Student: A methionine, greasy among charged neighbours, sits on a helix of the target, an AbaSI family restriction endonuclease from Morganellaceae, or possibly one domain of it.

The target sequence is: MSKDDYILRALSKISHKRWEHYIINRIFHRLNDPDLEFVCQQCIRKEGHSGKIYLADLLFPQLKLYLEIDEAHHDSDEAKMADGIRRLDIMEATGFIEKRIPANNTTLDKINHLVDEFILLVRDRKAQQEVK

The starting minibinder is: SAFQDLLEDIAEILKVIERFSEEEGLDQEERIILLKFAKKLFKKYRKRYRSGASPEEVEEERKRLRERFRKKIERIRAKKEERREEREKRRKR

Modelled complex:
Amino acid sequence: MSKDDYILRALSKISHKRWEHYIINRIFHRLNDPDLEFVCQQCIRKEGHSGKIYLADLLFPQLKLYLEIDEAHHDSDEAKMADGIRRLDIMEATGFIEKRIPANNTTLDKINHLVDEFILLVRDRKAQQEVK
Amino acid sequence: SAFQDLLEDIAEILKVIERFSEEEGLDQEERIILLKFAKKLFKKYRKRYRSGASPEEVEEERKRLRERFRKKIERIRAKKEERREEREKRRKR
């Protein structure tokens, strides 16, 4: 059994067998920072009267930053277009910087590397926010 | 394809916004203004593309929109420089 198979099997109790819970838990525990606020699955309302709502995977309001864990494979031009509009709508509504971790057709080693890079980014942005 | 070119333009514009924001230290309000402008340009381009415009017309529209985006970036950069110079004058008093 490969390490990737073991991880996916261990996550099988999560209804969608997705990397998202693993990634968020790794970020949460490795940051280990009680002064840093972050929110999972935050509703972001599109500006205007459309009433459209997006769910952002992980937000850091203090850092004006959010993370999207991209498990979707955008197979059609229309799906890619919809993803592009979603990104613009969320960024327009929040003004936040978007970071993405691709989690489609990936391995544990790749995920851990990308998560560790993201953690360094978070620490860096927090340090810059504290410098006045 | 022309549709794929549009998708690549979106990704490129978002990368430029991120890089420019970091380079110039844009605050949240300044980022939102730039993102609203980019979204407006993208919607205009999409409308043109979906209306069945010829490949030449679509390419001309792409060039116009990219130039407008570049000018907007330069205008924001100029404003940031003016504010920076004004702050320097006040601190020297």

What suits the surface around that methionine, M91?

Tutor: We can compare each step with the incumbent, the best design so far. Every structure and binding effect here is inferred by computation, not observed. The starting binder has no reliably predicted placement on the target.

Student: Characterise the effect on binding of K to R at position 36 and R to K at position 46, both in the binder's second helix.

Tutor: Neutral: predicted binding is about the same, so the start remains the incumbent. Both edits preserve positive charge, and the binder's placement stays uncertain.

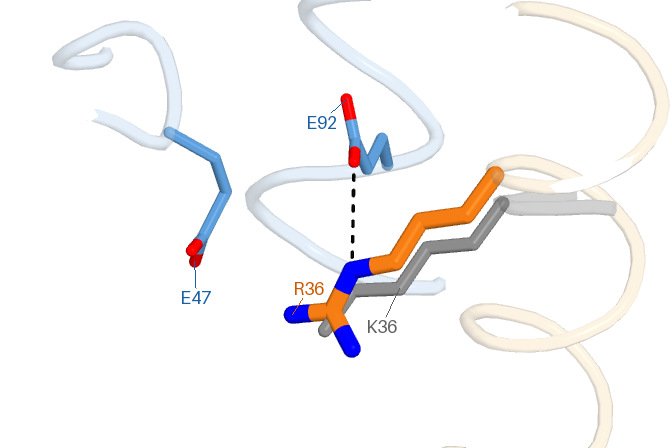
K to R at position 36, with the old side chain gray, the new one orange, and target residues E47 and E92 blue. Only one of the repeated predictions is pictured each time, with dashes for its possible hydrogen bonds; only those that persist from model to model count as bonds in the text.

Student: Does F to L at position 3, in the first helix, with R to E at position 31, in the second, favour or disfavour binding?

Tutor: The pair disfavours predicted binding and is dropped. It removes a ring and reverses a charge, but there are no trustworthy contacts to explain the loss.

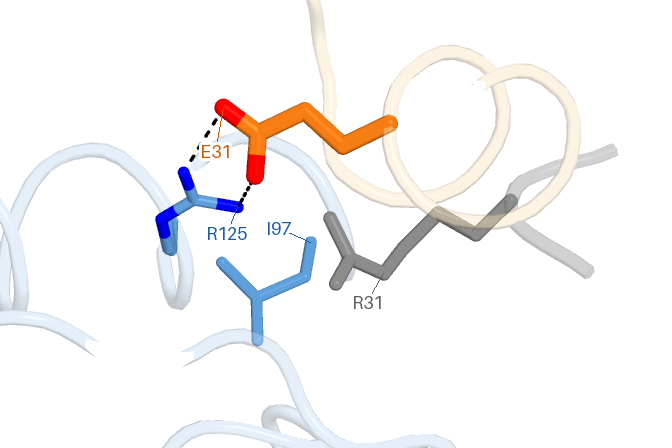
R to E at position 31, with target I97 and R125, the old binder overlaid on the new pose.

Student: How would binding shift with L to E at position 6 and K to D at position 39?

Tutor: It is predicted to weaken, so neither stays. Each helix gains an acid, though without a settled placement the cause is unclear.

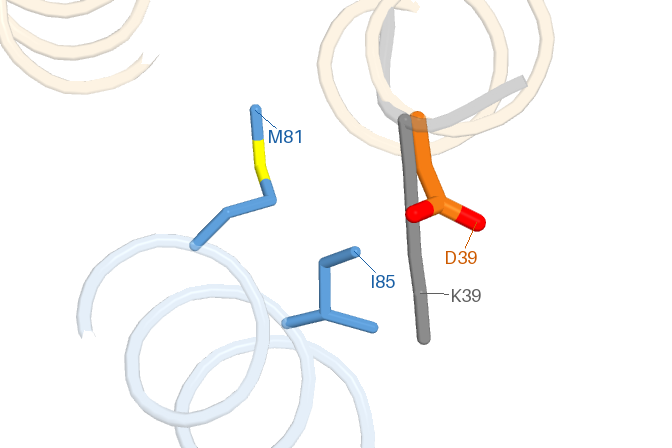
K to D at position 39, with target M81 and I85, the old binder overlaid on the new pose.

Student: Characterise E to Y at position 18 with Q to Y at position 28.

Tutor: Unfavourable: modelled binding suffers, and the incumbent stands. An added aromatic ring on each helix yields no dependable interface.

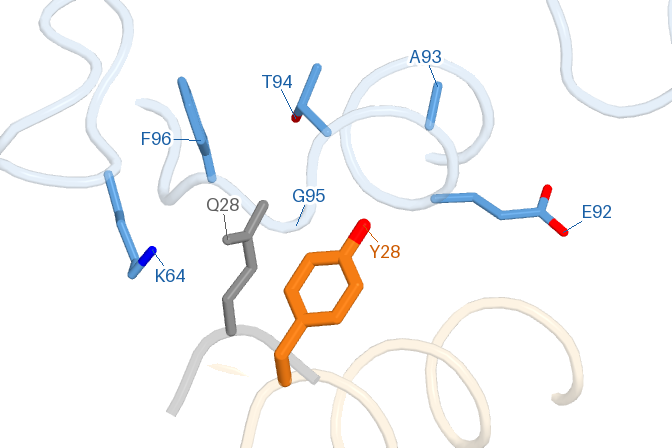
Q to Y at position 28, with target K64, T94, G95 and F96.

Student: Comment on Q to Y at position 28 paired instead with K to Y at position 36.

Tutor: That disfavours computed binding too and is discarded, with the placement still unresolved. Both losing pairs share Y28, but neither isolates it.

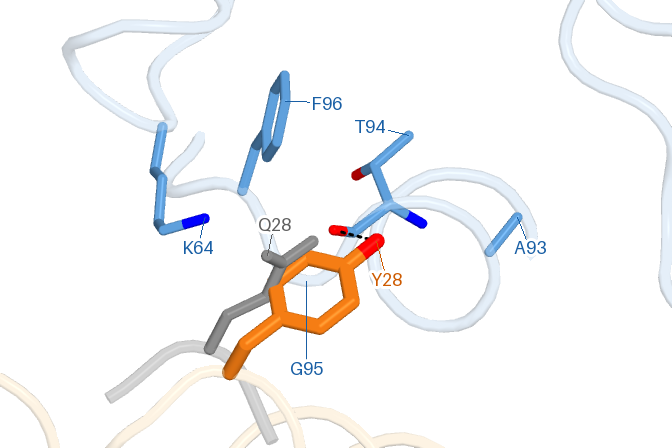
Q to Y at position 28, with target K64, A93, T94 and G95.

Student: How would binding respond to L to E at position 35 and R to K at position 50?

Tutor: It is expected to weaken, so the start stays. Charging a hydrophobic position in the second helix is the more drastic edit, but no reliable contacts establish blame.

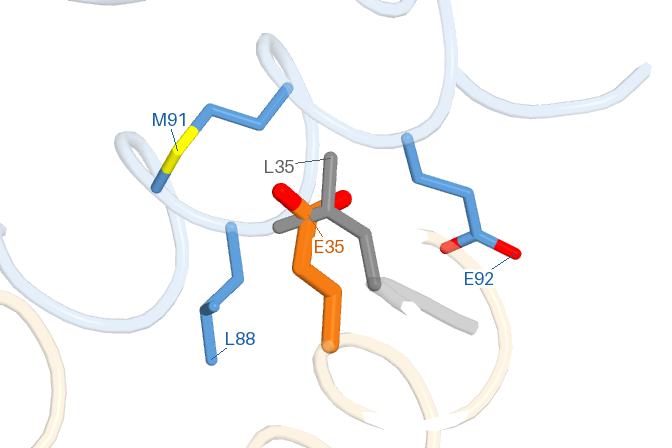
L to E at position 35, with target L88, M91 and E92.

Student: What is the effect of R to F at position 46 with K to R at position 92, in the binder's tail?

Tutor: Neutral: predicted binding is essentially unaltered, and neither is kept. Trading a charge for a ring and one base for another leaves the docking undefined.

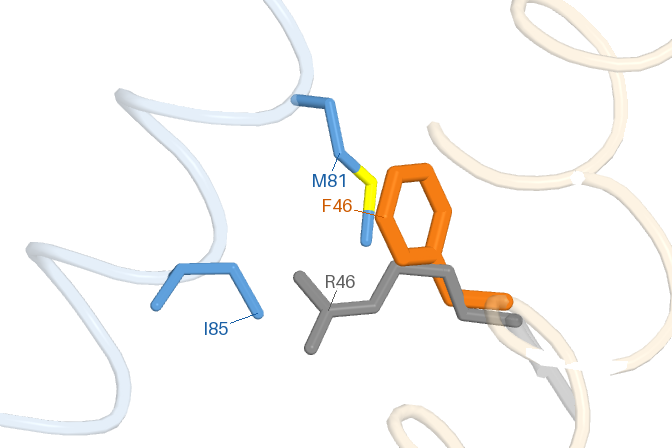
R to F at position 46, with target M81 and I85.

Student: Do L to I at position 7 and I to Y at position 32 favour or disfavour binding?

Tutor: They disfavour it in the prediction and are set aside. One reshapes a first-helix side chain and the other enlarges a second-helix one, but no credible pose shows why that hurts.

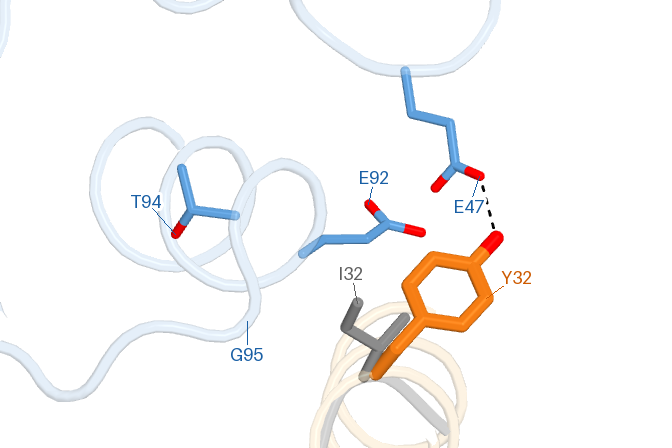
I to Y at position 32, with target E47, E92, T94 and G95.

Student: How would binding shift with E to Y at position 18 and F to H at position 42?

Tutor: Predicted binding weakens, leaving the incumbent in place. The first helix loses an acid and the second takes a more polar ring, again without interpretable contacts.

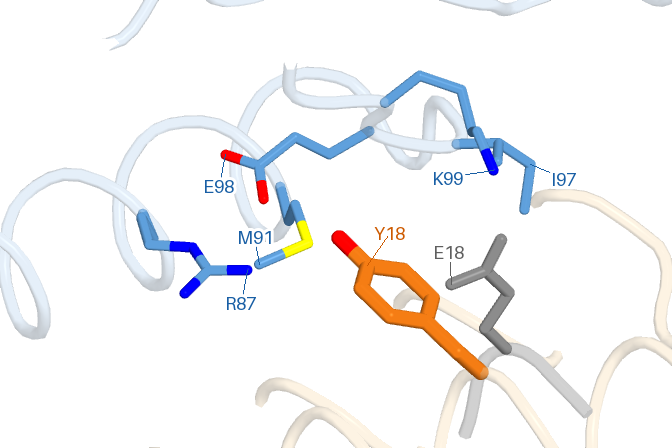
E to Y at position 18, with target R87, M91, I97 and K99.

Student: Characterise L to A at position 7 with I to K at position 32.

Tutor: Favourable: predicted binding improves, and this becomes the incumbent. The binder now has a definite placement. Its A7 rests against target K80, while its K32 forms a salt bridge with target E47 and lies against T94 and G95, where the target's helix ends. Alanine may let the helices approach closely, and lysine may suit that acidic neighbourhood, but this step cannot divide the credit.

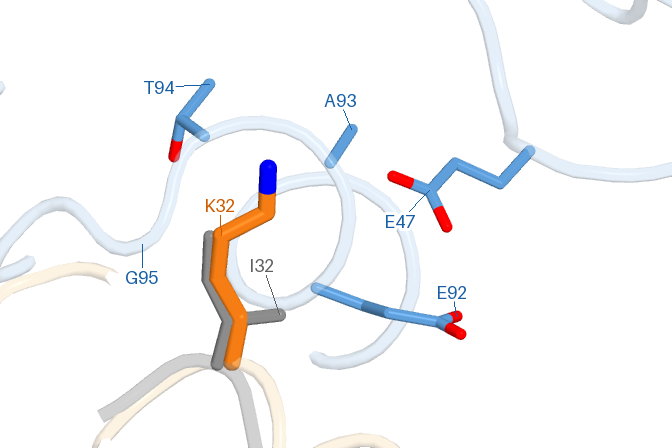
I to K at position 32, with target E47, E92, T94 and G95.

Student: Comment on S to P at position 1 with A to L at position 7.

Tutor: They disfavour modelled binding, so S1 and A7 stay. At the binder's tip, S1 hydrogen-bonds to target D77, whereas proline has no hydroxyl and makes no lasting contact. L7 touches target M81 as well as K80. Binder K39 and F42 gain target L88, but binder F3 and I10 lose target E78 and G84, respectively. The lost hydrogen bond, or extra bulk nudging the helix, could be responsible.

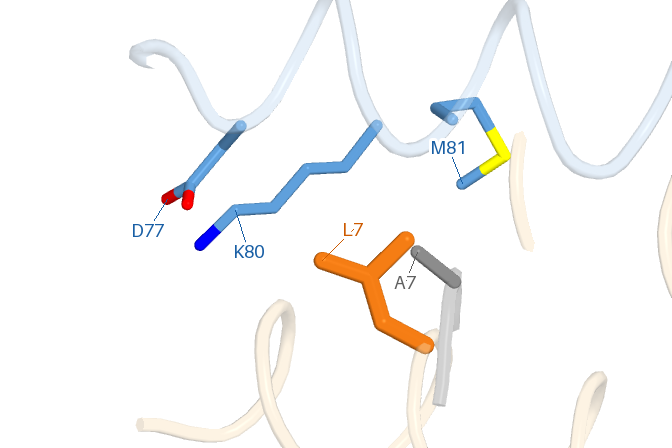
A to L at position 7, with target D77, K80 and M81.

Student: How would binding move with L to Q at position 14 and R to N at position 31?

Tutor: It is predicted to weaken sharply, and both are rejected. In the incumbent, L14 nestles against target R87, L88 and M91, while R31 hydrogen-bonds to the target backbone at G95 and F96 and leans on I97. After the edits, no placement is convincing. Glutamine may be too polar for that patch, and asparagine too short to reach the loop.

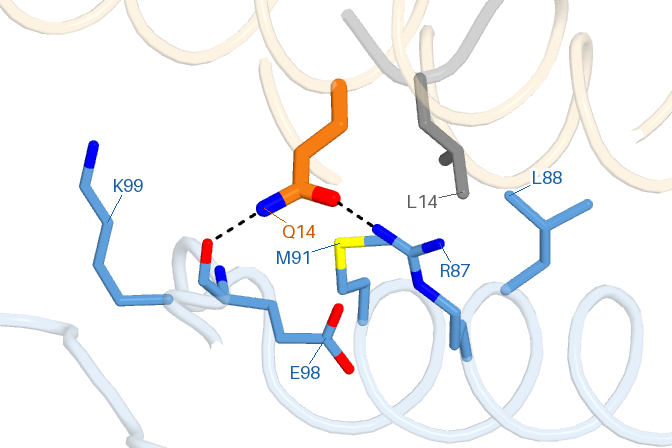
L to Q at position 14, with target R87, L88 and M91.

Student: Characterise Q to R at position 4 with K to R at position 39.

Tutor: Strongly favourable: computed binding improves greatly, and both join the incumbent. Binder Q4 only grazes target D77 and K80, whereas R4 settles against D77. Binder R39 keeps the lysine's salt bridges to target D89 and E92 and adds contact with L88, though it remains near the target's positive K46. Arginine's length and broad charged tip plausibly suit these acidic patches, but neither edit is tested alone.

Elsewhere, binder A7 gains target M81, binder L35 gains target L88, and binder E22 forms a salt bridge with target K99, while binder L14 loses target M91.

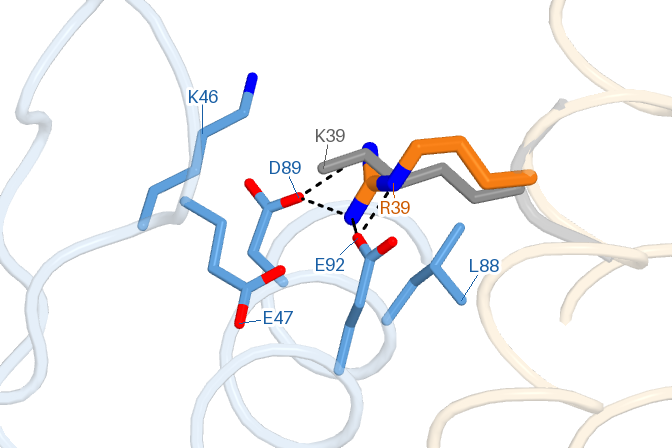
K to R at position 39, with target K46, L88, D89 and E92.

Student: Do R to K at position 31 and L to V at position 35 favour or disfavour binding?

Tutor: They heavily disfavour predicted binding, so the incumbent holds. Its R31 hydrogen-bonds to the backbone of target G95 and touches I97, and its L35 meets target L88, M91 and E92. The edited binder has no dependable placement. Lysine keeps the charge but lacks arginine's hydrogen-bonding geometry, and valine branches near the backbone, which helices tolerate less well. Either could matter.

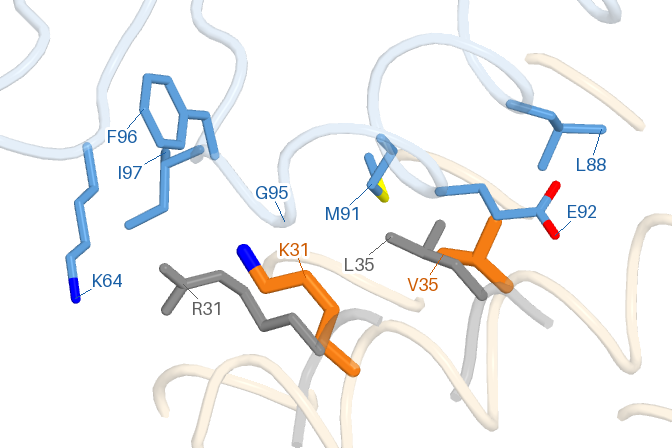
L to V at position 35 and R to K at position 31, with target L88, M91, E92, G95 and I97.

Student: How would binding shift with R to W at both positions 4 and 31?

Tutor: It is expected to weaken greatly, so both arginines stay. R4's contact with target D77 and R31's hold on target G95 and I97 give way to an uncertain pose. Tryptophan is bulky and uncharged, presumably a poor substitute at one or both sites.

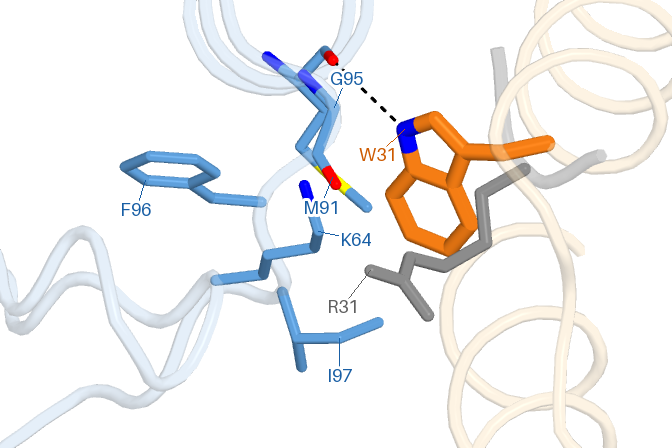
R to W at position 31, with target M91, G95, F96 and I97.

Student: Characterise F to L at position 3 with L to A at position 35.

Tutor: Favourable: predicted binding improves, and both are carried forward. L3 keeps the phenylalanine's contacts with target D77 and M81 and adds E78. A35 still meets target M91 and E92 but gives up L88. Binder I17 now reaches target M91, and binder R31 lies against target G95, suggesting that smaller side chains permit a closer fit. The gain comes despite binder K32 and K36 losing salt bridges to target E47, and binder R39 losing its packing against target E92. Which edit helps is unresolved.

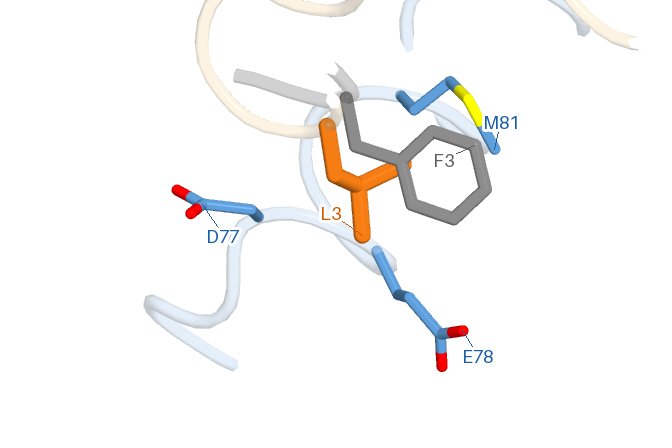
F to L at position 3, with target D77, E78 and M81.

Student: Which design is best overall?

Tutor: This incumbent, with a confidently modelled interface and far better predicted binding than the start. It carries L3, R4, A7, K32, A35 and R39, and reads: SALRDLAEDIAEILKVIERFSEEEGLDQEERKILAKFARKLFKKYRKRYRSGASPEEVEEERKRLRERFRKKIERIRAKKEERREEREKRRKR

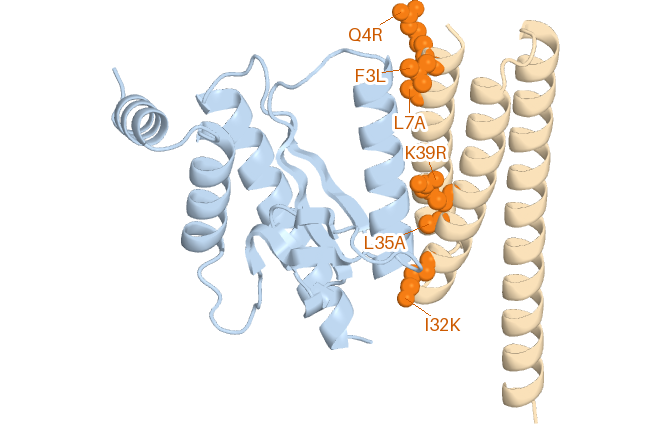
The whole final complex, with the target pale blue, the binder pale orange, and side chains that differ from the start as orange spheres.

Student: What does this target want from a binder?

Tutor: The predictions favour two helices covering the target's M81, L88 and M91 with nonpolar side chains, including binder L3, L6, I10, L14, I17 and F42, with small alanines at positions 7 and 35. Around these they favour polar partners: binder S1 and R4 for target D77, binder R39 for target D89, binder K32 beside target E92, T94 and G95, and binder R31 for the target backbone at G95 and F96.

They argue against replacing R31, since every step that does so loses. They also caution against polar residues at binder positions 6 and 14, tyrosine at 28, valine or glutamate at 35, and an acid at 39. Because the edits come in pairs, each single-position preference remains an inference.